# A helical minibinder on the strands and loops of a DUF3617 protein

The starting design is a 75-residue minibinder of four helices, set against a DUF3617 domain-containing protein from Pseudorhodoplanes sp. All structures and binding outcomes described here are computed, not measured.

Target sequence: MRSVLRFSLVLLPLIAAYPASAQSLEAGRWRVMTTTLSEAHKPPMVATRCLTAEDVADLGKTFGPQSTTENLECRRTEFSQNSEGMTWRLQCRGQIDVDVSAEFIFSSPVRYSALVKTRATMLDRIVQDNMVSISAERIGECRPD

Starting binder sequence: MTKEEKVKKLASYALENLSKLSEELKEVAAEILKRLLEGKYTEEQLKGYMDFFKIIAKKGRRKEIEKIFEELLKQ

The predicted pose of the binder on its target:
């Protein structure tokens, strides 16, 4: 008789598996500014990006770790996402070892920020080490194509 | 608040989260505070510095950090 109650308790964790991504960014045209913090003399870079409805539907995919290097084996070692933000870490091994970490704050539907750190090492020596902040703000609609 | 008081508050907010700060984060924070004191920044750089402090400080400090940087932008 007690085993039936334990089946009921197992079902309760399924409610907790509901994704907590209540955060939303508006689709549209975004101004994205990147500030190189590790090299204070470099001016910030500004670009625009169109976020589609598909892009904002899955922020983990849109802002998650992305590896374009085919000569490296990459593994996502950390990931968390909630309504306030997202963090992740990507570790790649190969000719160069690369460690990337990111923390995002989704401040409002029209503003987000991030801190991204990249370290590359070769033969136990640091060959690249940078830290950037990203400041983004929605500025309008995407241009029709 | 004076510029020195603003910088001191930002430093204190980073220190509240010190156990989570890597050496690299501490070095970046110190350089930004120095640049704030010396006036060595553009308006665009201030936005990047603000977002850095919002991320490294405790979540409860984010609105106060925004207010401090809004005041710096007006100076």
């Amino acid at each position: 008789m007690r085993s039936v109650l334990r089946f009921s308790l197992v079902l309760l964790p399924l409610i907790a598996a509901y994704p907590a991504s209540a955060q939303s960014l508006e689709a549209g045209r975004w101004r994205v500014m990147t500030t190189t913090l590790s090299e204070a003399h470099k001016p910030p870079m500004v670009a625009t990006r169109c976020l589609t409805a598909e892009d904002v539907a899955d922020l983990g995919k849109t802002f998650g770790p992305q590896s374009t290097t085919e000569n490296l084996e990459c593994r996502r070692t950390e990931f968390s996402q909630n309504s306030e933000g997202m963090t992740w870490r990507l570790q790649c091994r190969g000719q160069i070892d690369v460690d990337v970490s990111a923390e995002f704050i989704f401040s409002s539907p029209v503003r987000y920020s991030a801190l991204v750190k990249t370290r590359a090492t070769m033969l136990d020596r640091i060959v690249q080490d940078n830290m950037v902040s990203i400041s983004a703000e929605r500025i309008g609609e995407c241009r029709p194509d | 608040m004076t510029k020195e008081e603003k910088v001191k508050k930002l430093a204190s907010y980073a220190l509240e989260n010190l156990s989570k700060l890597s050496e690299e984060l501490k070095e970046v924070a110190a350089e930004i505070l120095k640049r704030l004191l010396e006036g060595k920044y553009t308006e665009e750089q201030l936005k990047g510095y603000m977002d850095f402090f919002k991320i490294i400080a405790k979540k409860g400090r984010r609105k106060e950090i925004e207010k401090i940087f809004e005041e710096l932008l007006k100076q």

The binder's third helix lies across the target's strands, with Gly48, Asp51, Phe52 and Ile55 facing them and Gln45 reaching a neighbouring loop. The second helix meets the target around Leu37, Lys117 and Met131, while the fourth touches the target's Glu84 and Ile105. Each round applies one or more replacements to the baseline, the best design so far, and is compared with it.

## The face formed by the second and third helices

The first round changes binder glutamate 44 to glutamine and glutamate 66 to alanine. Glu44 rests against the target's Met33, whereas Glu66, in the fourth helix, has no lasting contact with the target. Predicted affinity is far lower, and no reliable binding arrangement emerges. Each replacement removes a negative charge, which may matter on a surface bearing several arginines, but their effects cannot be separated.

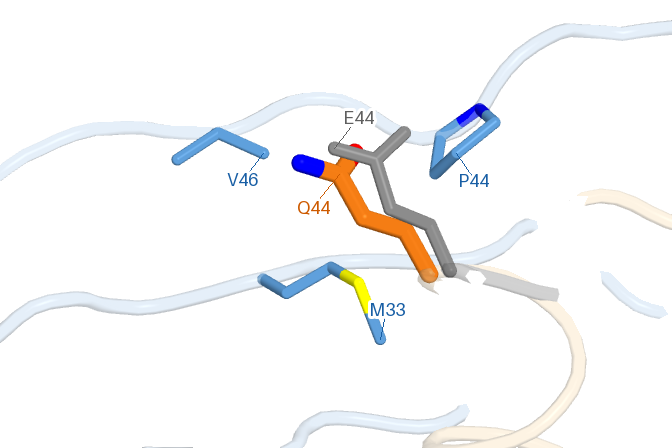
Glutamate 44 to glutamine near target Met33, Pro44 and Val46, with the old side chain in gray, the new one in orange and target residues in blue. Each close-up shows one of several predicted models, with close polar atoms joined by dashes; a bond that most other predictions lack is treated as absent in the text.

Next, leucine 25 to alanine shortens a side chain of the binder's second helix that lies against target Met131. The variant is predicted to bind much more weakly. It settles in a different pose, with Ala25 touching the target's Val127. A lone methyl group is probably too short to maintain the Met131 contact that helps position this helix.

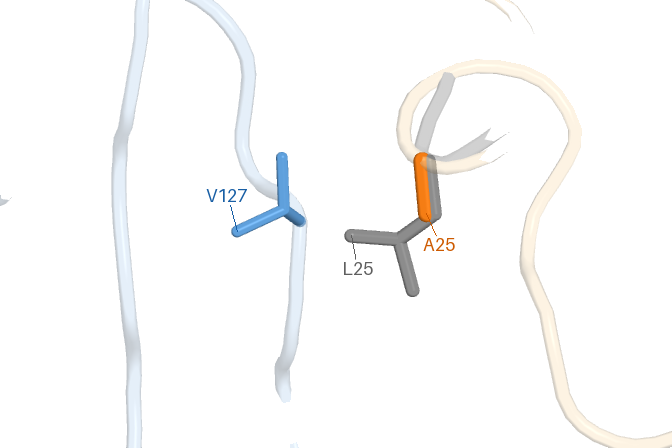
Leucine 25 to alanine beside target Val127, with the old binder laid onto the new pose.

Binder Ile55 nestles among the target's Glu103, Ile105, Ala114 and Leu115, and the third round changes this isoleucine 55 to phenylalanine. The modelled interaction gets far weaker, leaving the binder's placement uncertain. Both residues are hydrophobic, so shape is the likely problem: a broad, rigid ring may not fit where a compact branched chain does.

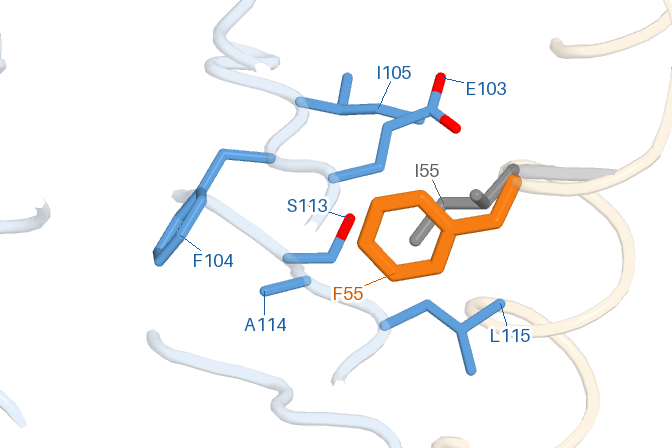
Isoleucine 55 to phenylalanine among target Glu103, Ile105, Ala114 and Leu115, with the variant laid onto the earlier design's pose.

The fourth round combines glycine 48 to threonine with phenylalanine 52 to methionine. The backbone of binder Gly48 forms a hydrogen bond with target Ser133, and the Phe52 ring covers target Leu37 and Leu115. The pair is predicted to impair binding severely, and the complex has no dependable geometry. Threonine could crowd the close backbone approach, or flexible methionine could cover the leucines less well; this round cannot distinguish the two.

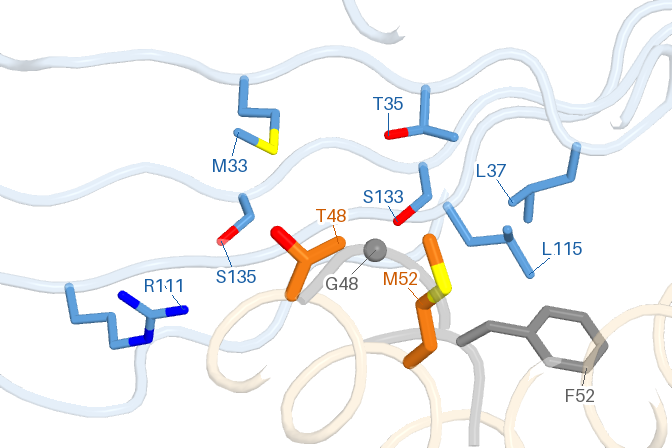
Glycine 48 to threonine and phenylalanine 52 to methionine, with target Leu37, Leu115, Ser133 and Ser135.

Valine 28 to isoleucine adds one carbon where the binder's second helix meets target Leu37 and Met131. The design is predicted to bind far worse and cannot be placed with confidence. Such sensitivity to a conservative replacement suggests that valine already fills the available room.

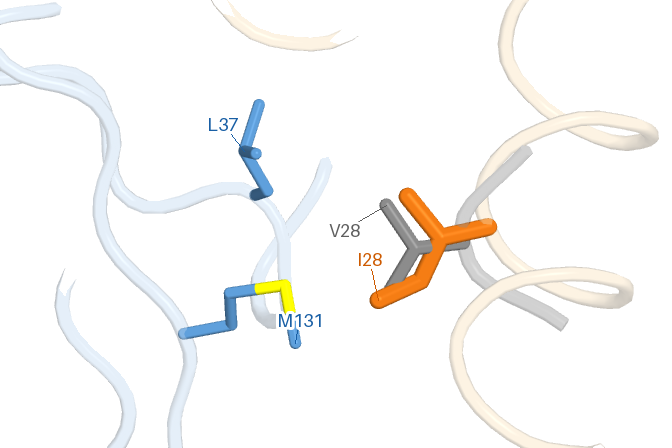
Valine 28 to isoleucine next to target Leu37 and Met131.

The sixth round changes glutamate 44 to leucine, offering a hydrophobic binder side chain to its target neighbour, Met33. Predicted affinity is much lower. Leu44 keeps the Met33 contact and also reaches the target's Pro44, so the contacts do not explain the loss. Both replacements tried here remove the carboxylate, hinting that charge matters more than nonpolar contact at this position.

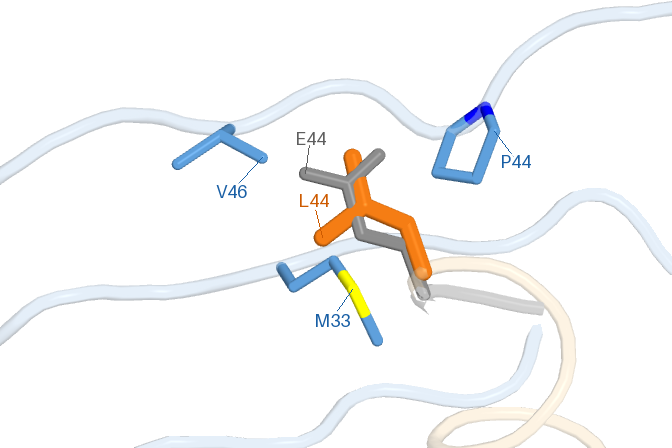
Glutamate 44 to leucine near target Met33, Pro44 and Val46.

Aspartate 51 to lysine reverses the charge of a binder residue that sits against target Ser113 and hydrogen-bonds to Ser135. The modelled interaction gets much weaker, with no well-defined complex. Lysine cannot accept a hydrogen bond as aspartate does, and its longer, positive side chain is probably unwelcome near the target's Arg111.

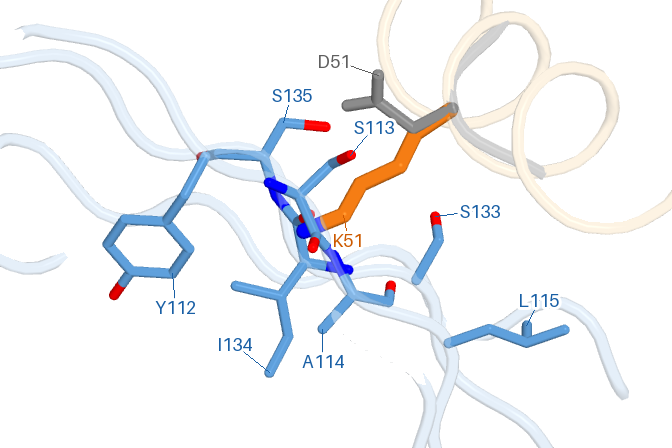
Aspartate 51 to lysine near target Ser113, Ser133 and Ser135, with the variant laid onto the earlier design's pose.

In the eighth round, glycine 48 to serine stands alone at the point where the binder's backbone bonds to target Ser133. This is predicted to impair binding greatly, and the binder's position is again unresolved. Taken with the threonine variant, the result suggests that the helix passes too close to the strands to accommodate even a small side chain.

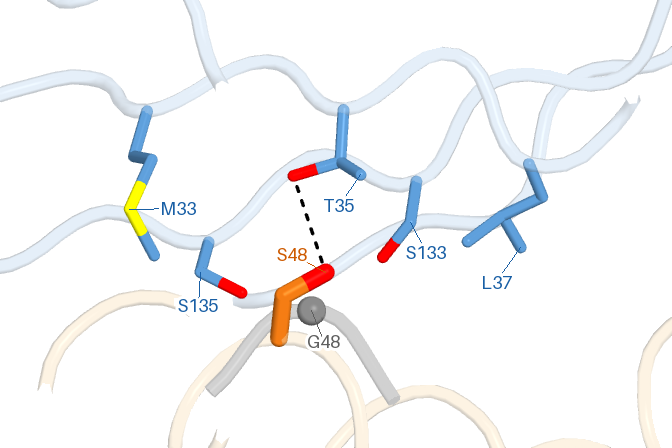
Glycine 48 to serine among target Met33, Thr35, Leu37, Ser133 and Ser135.

## The fourth helix and positions behind the interface

The ninth round pairs serine 19 to proline, in the binder's first helix, with leucine 36 to isoleucine, in its second. Neither original residue makes steady contact with the target. The variant is predicted to bind more tightly and becomes the baseline. The new residues also stay clear of the target, but binder Glu24 now touches target Met131. A small adjustment of the binder's fold could be responsible, although neither replacement can be credited individually.

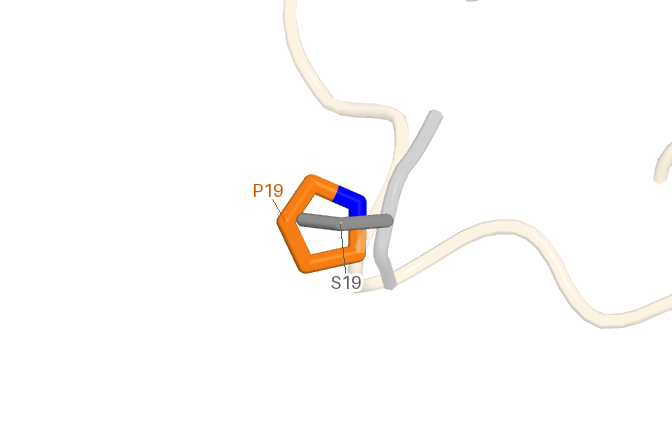
Serine 19 to proline, with no target residue close enough to be drawn.

Isoleucine 68 to valine trims a residue of the binder's fourth helix that does not regularly touch the target. Predicted affinity is far lower. Val68 makes no such contact either, so the interface offers no direct explanation. The missing carbon may loosen the packing that holds the helices together.

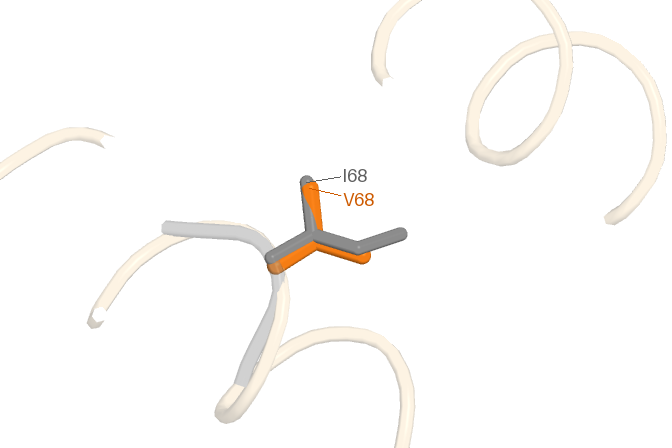
Isoleucine 68 to valine, with no target residue near enough to appear.

In the same helix, arginine 62 to leucine alters a binder side chain that leans on target Ile105. The design is predicted to bind much worse, and no trustworthy pose is found. Although leucine seems a natural partner for isoleucine, this position may need arginine's reach, or its combination of a nonpolar stem and a charged tip suited to water.

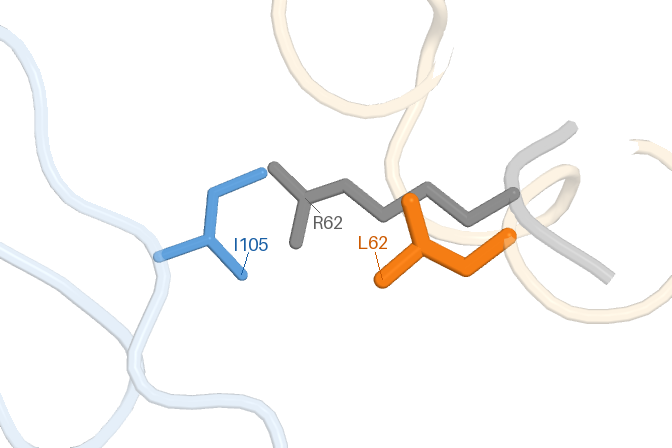
Arginine 62 to leucine beside target Ile105.

The twelfth round changes leucine 73 to alanine near the binder's C-terminus, where there is no persistent target contact. The modelled interaction gets stronger, and the replacement joins the baseline. Ala73 remains away from the target, while binder Glu44 gains a salt bridge with target Arg31. The effect is presumably indirect, but the new bridge fits the earlier hint that position 44 benefits from a negative charge.

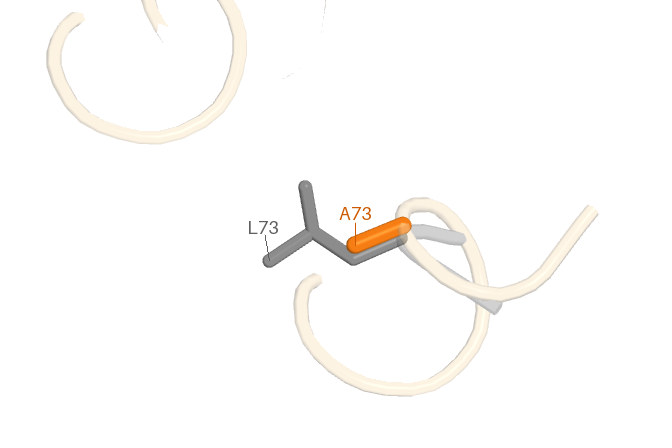
Leucine 73 to alanine, with no target residue within drawing distance.

## The target's loop and the charged rim

Glutamine 45 to glutamate is next combined with arginine 62 to phenylalanine. In the baseline, binder Gln45 hydrogen-bonds to the backbone of target Ala40, His41 and Lys42 and lies against Pro44, while binder Arg62 touches target Ile105. The variant is predicted to bind far more weakly and lacks a convincing docked arrangement. Glutamate cannot donate hydrogen bonds to backbone carbonyls as glutamine can. However, losing Arg62 was already costly on its own, so the share due to position 45 is unknown.

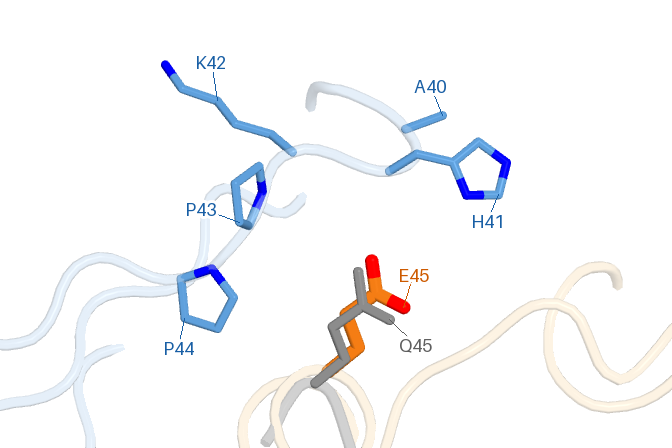
Glutamine 45 to glutamate by the target loop running from Ala40 to Pro44.

Lysine 54 to serine removes a positive charge on the binder that sits close to another, the target's Arg111. Predicted affinity is much lower. Ser54 only grazes target Ile105, and binder Glu66 forms a salt bridge with Arg111, but the bridges from binder Glu24 to target Arg119 and binder Glu44 to target Arg31 disappear. These distant changes suggest that the binder shifts, at a cost exceeding any relief from repulsion.

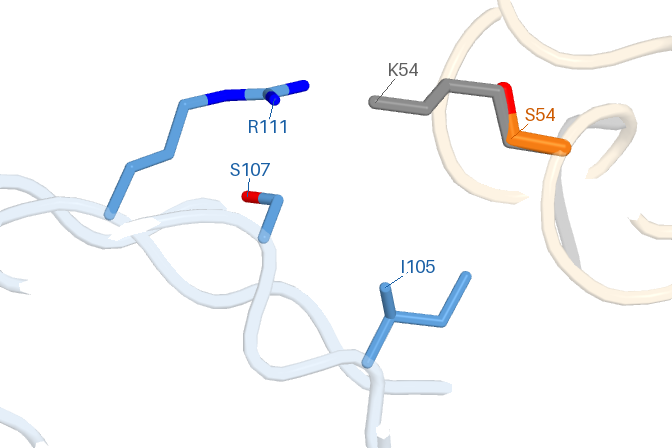
Lysine 54 to serine near target Ile105, Ser107 and Arg111.

The fifteenth round joins valine 28 to phenylalanine with lysine 47 to aspartate. Binder Val28 contacts target Met131, and binder Lys47 lies along target Met33 and Ser135, close to the like charge of Arg31. Together they are predicted to impair binding heavily, with no settled pose. Aspartate might complement Arg31, but it gives up lysine's long stem, and phenylalanine is bulkier than the isoleucine already poorly tolerated at position 28. Crowding there is plausible, though not isolated.

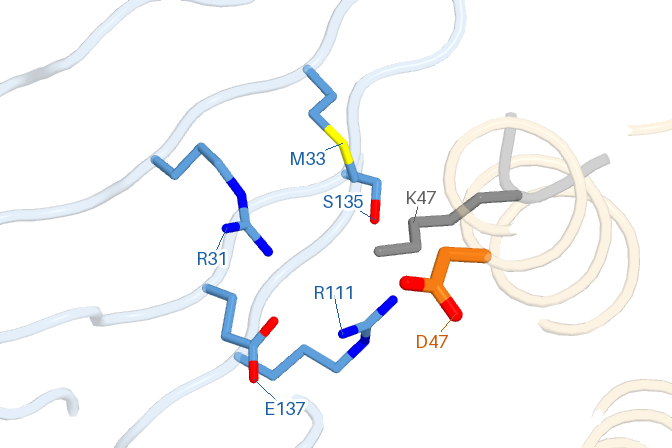
Lysine 47 to aspartate near target Arg31, Met33, Arg111 and Ser135.

Leucine 25 to lysine places a charged binder residue where leucine lies against target Met131. This design is predicted to bind better and becomes the baseline. Lys25 preserves the Met131 contact and forms a salt bridge with target Glu103; meanwhile binder Lys20 loses its own bridge to Glu103, and binder Glu44 leaves target Met33. Lysine probably succeeds because its stem supplies the nonpolar reach that alanine lacked, while its tip finds an acidic partner.

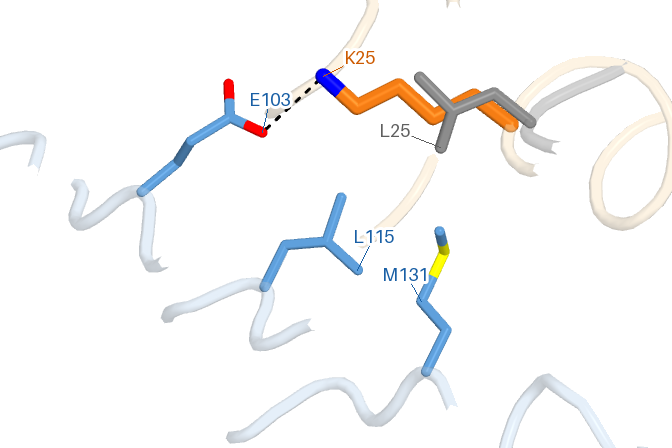
Leucine 25 to lysine with target Glu103, Leu115 and Met131.

Glutamate 24 to serine shortens the adjacent binder residue, which rests on target Lys117 and forms a salt bridge with Arg119. Predicted affinity is essentially unchanged, and the baseline keeps Glu24. Ser24 merely brushes target Lys117 and Met131. Elsewhere, binder Tyr49 gains contact with target Leu37, while binder Arg35 and Gln45 lose their links to target His41. The Arg119 bridge may contribute little, or the rearrangement may compensate for its loss.

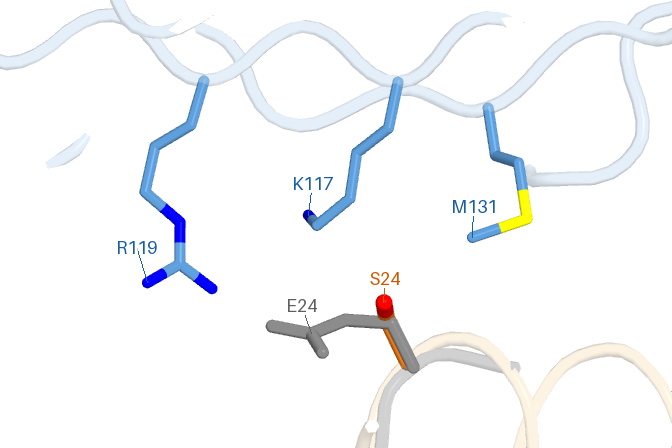
Glutamate 24 to serine near target Lys117, Arg119 and Met131.

## The resulting interface

The best design overall comes from the sixteenth round and carries serine 19 to proline, leucine 25 to lysine, leucine 36 to isoleucine and leucine 73 to alanine. It is predicted to bind far better than the starting design, and its interface is modelled with confidence.

Final binder sequence: MTKEEKVKKLASYALENLPKLSEEKKEVAAEILKRILEGKYTEEQLKGYMDFFKIIAKKGRRKEIEKIFEELAKQ

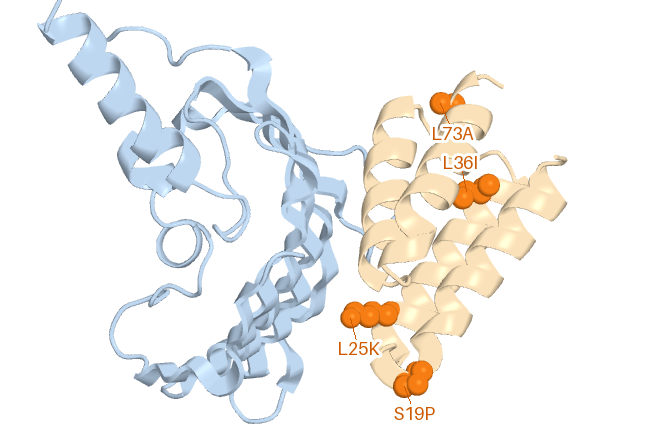
The whole final complex, with the target in pale blue, the binder in pale orange and side chains that differ from the start as orange spheres.

The predictions favor a closely fitted centre on the binder: glycine at 48 against target Ser133, a small valine at 28 against Leu37 and Met131, and a compact isoleucine at 55 among Ile105 and Leu115. Binder Phe52 covers the target's two leucines, and Gln45 bonds to its loop backbone, although neither was tested alone.

Around this centre, they favor acidic binder residues at 44 and 51, which in the final design pair with target Arg31 and Arg111, and a long basic side chain at 25 that spans target Met131 and Glu103. Binder Lys54, Arg62 and Ile68 are best retained, whereas position 24 tolerates serine. The modelled results argue against adding bulk at the centre, shortening position 25, putting hydrophobic residues at 44 or 62, and assuming that a like-charge neighbour should be removed. Positions away from the target deserve attention too, since changes there can raise or lower predicted affinity.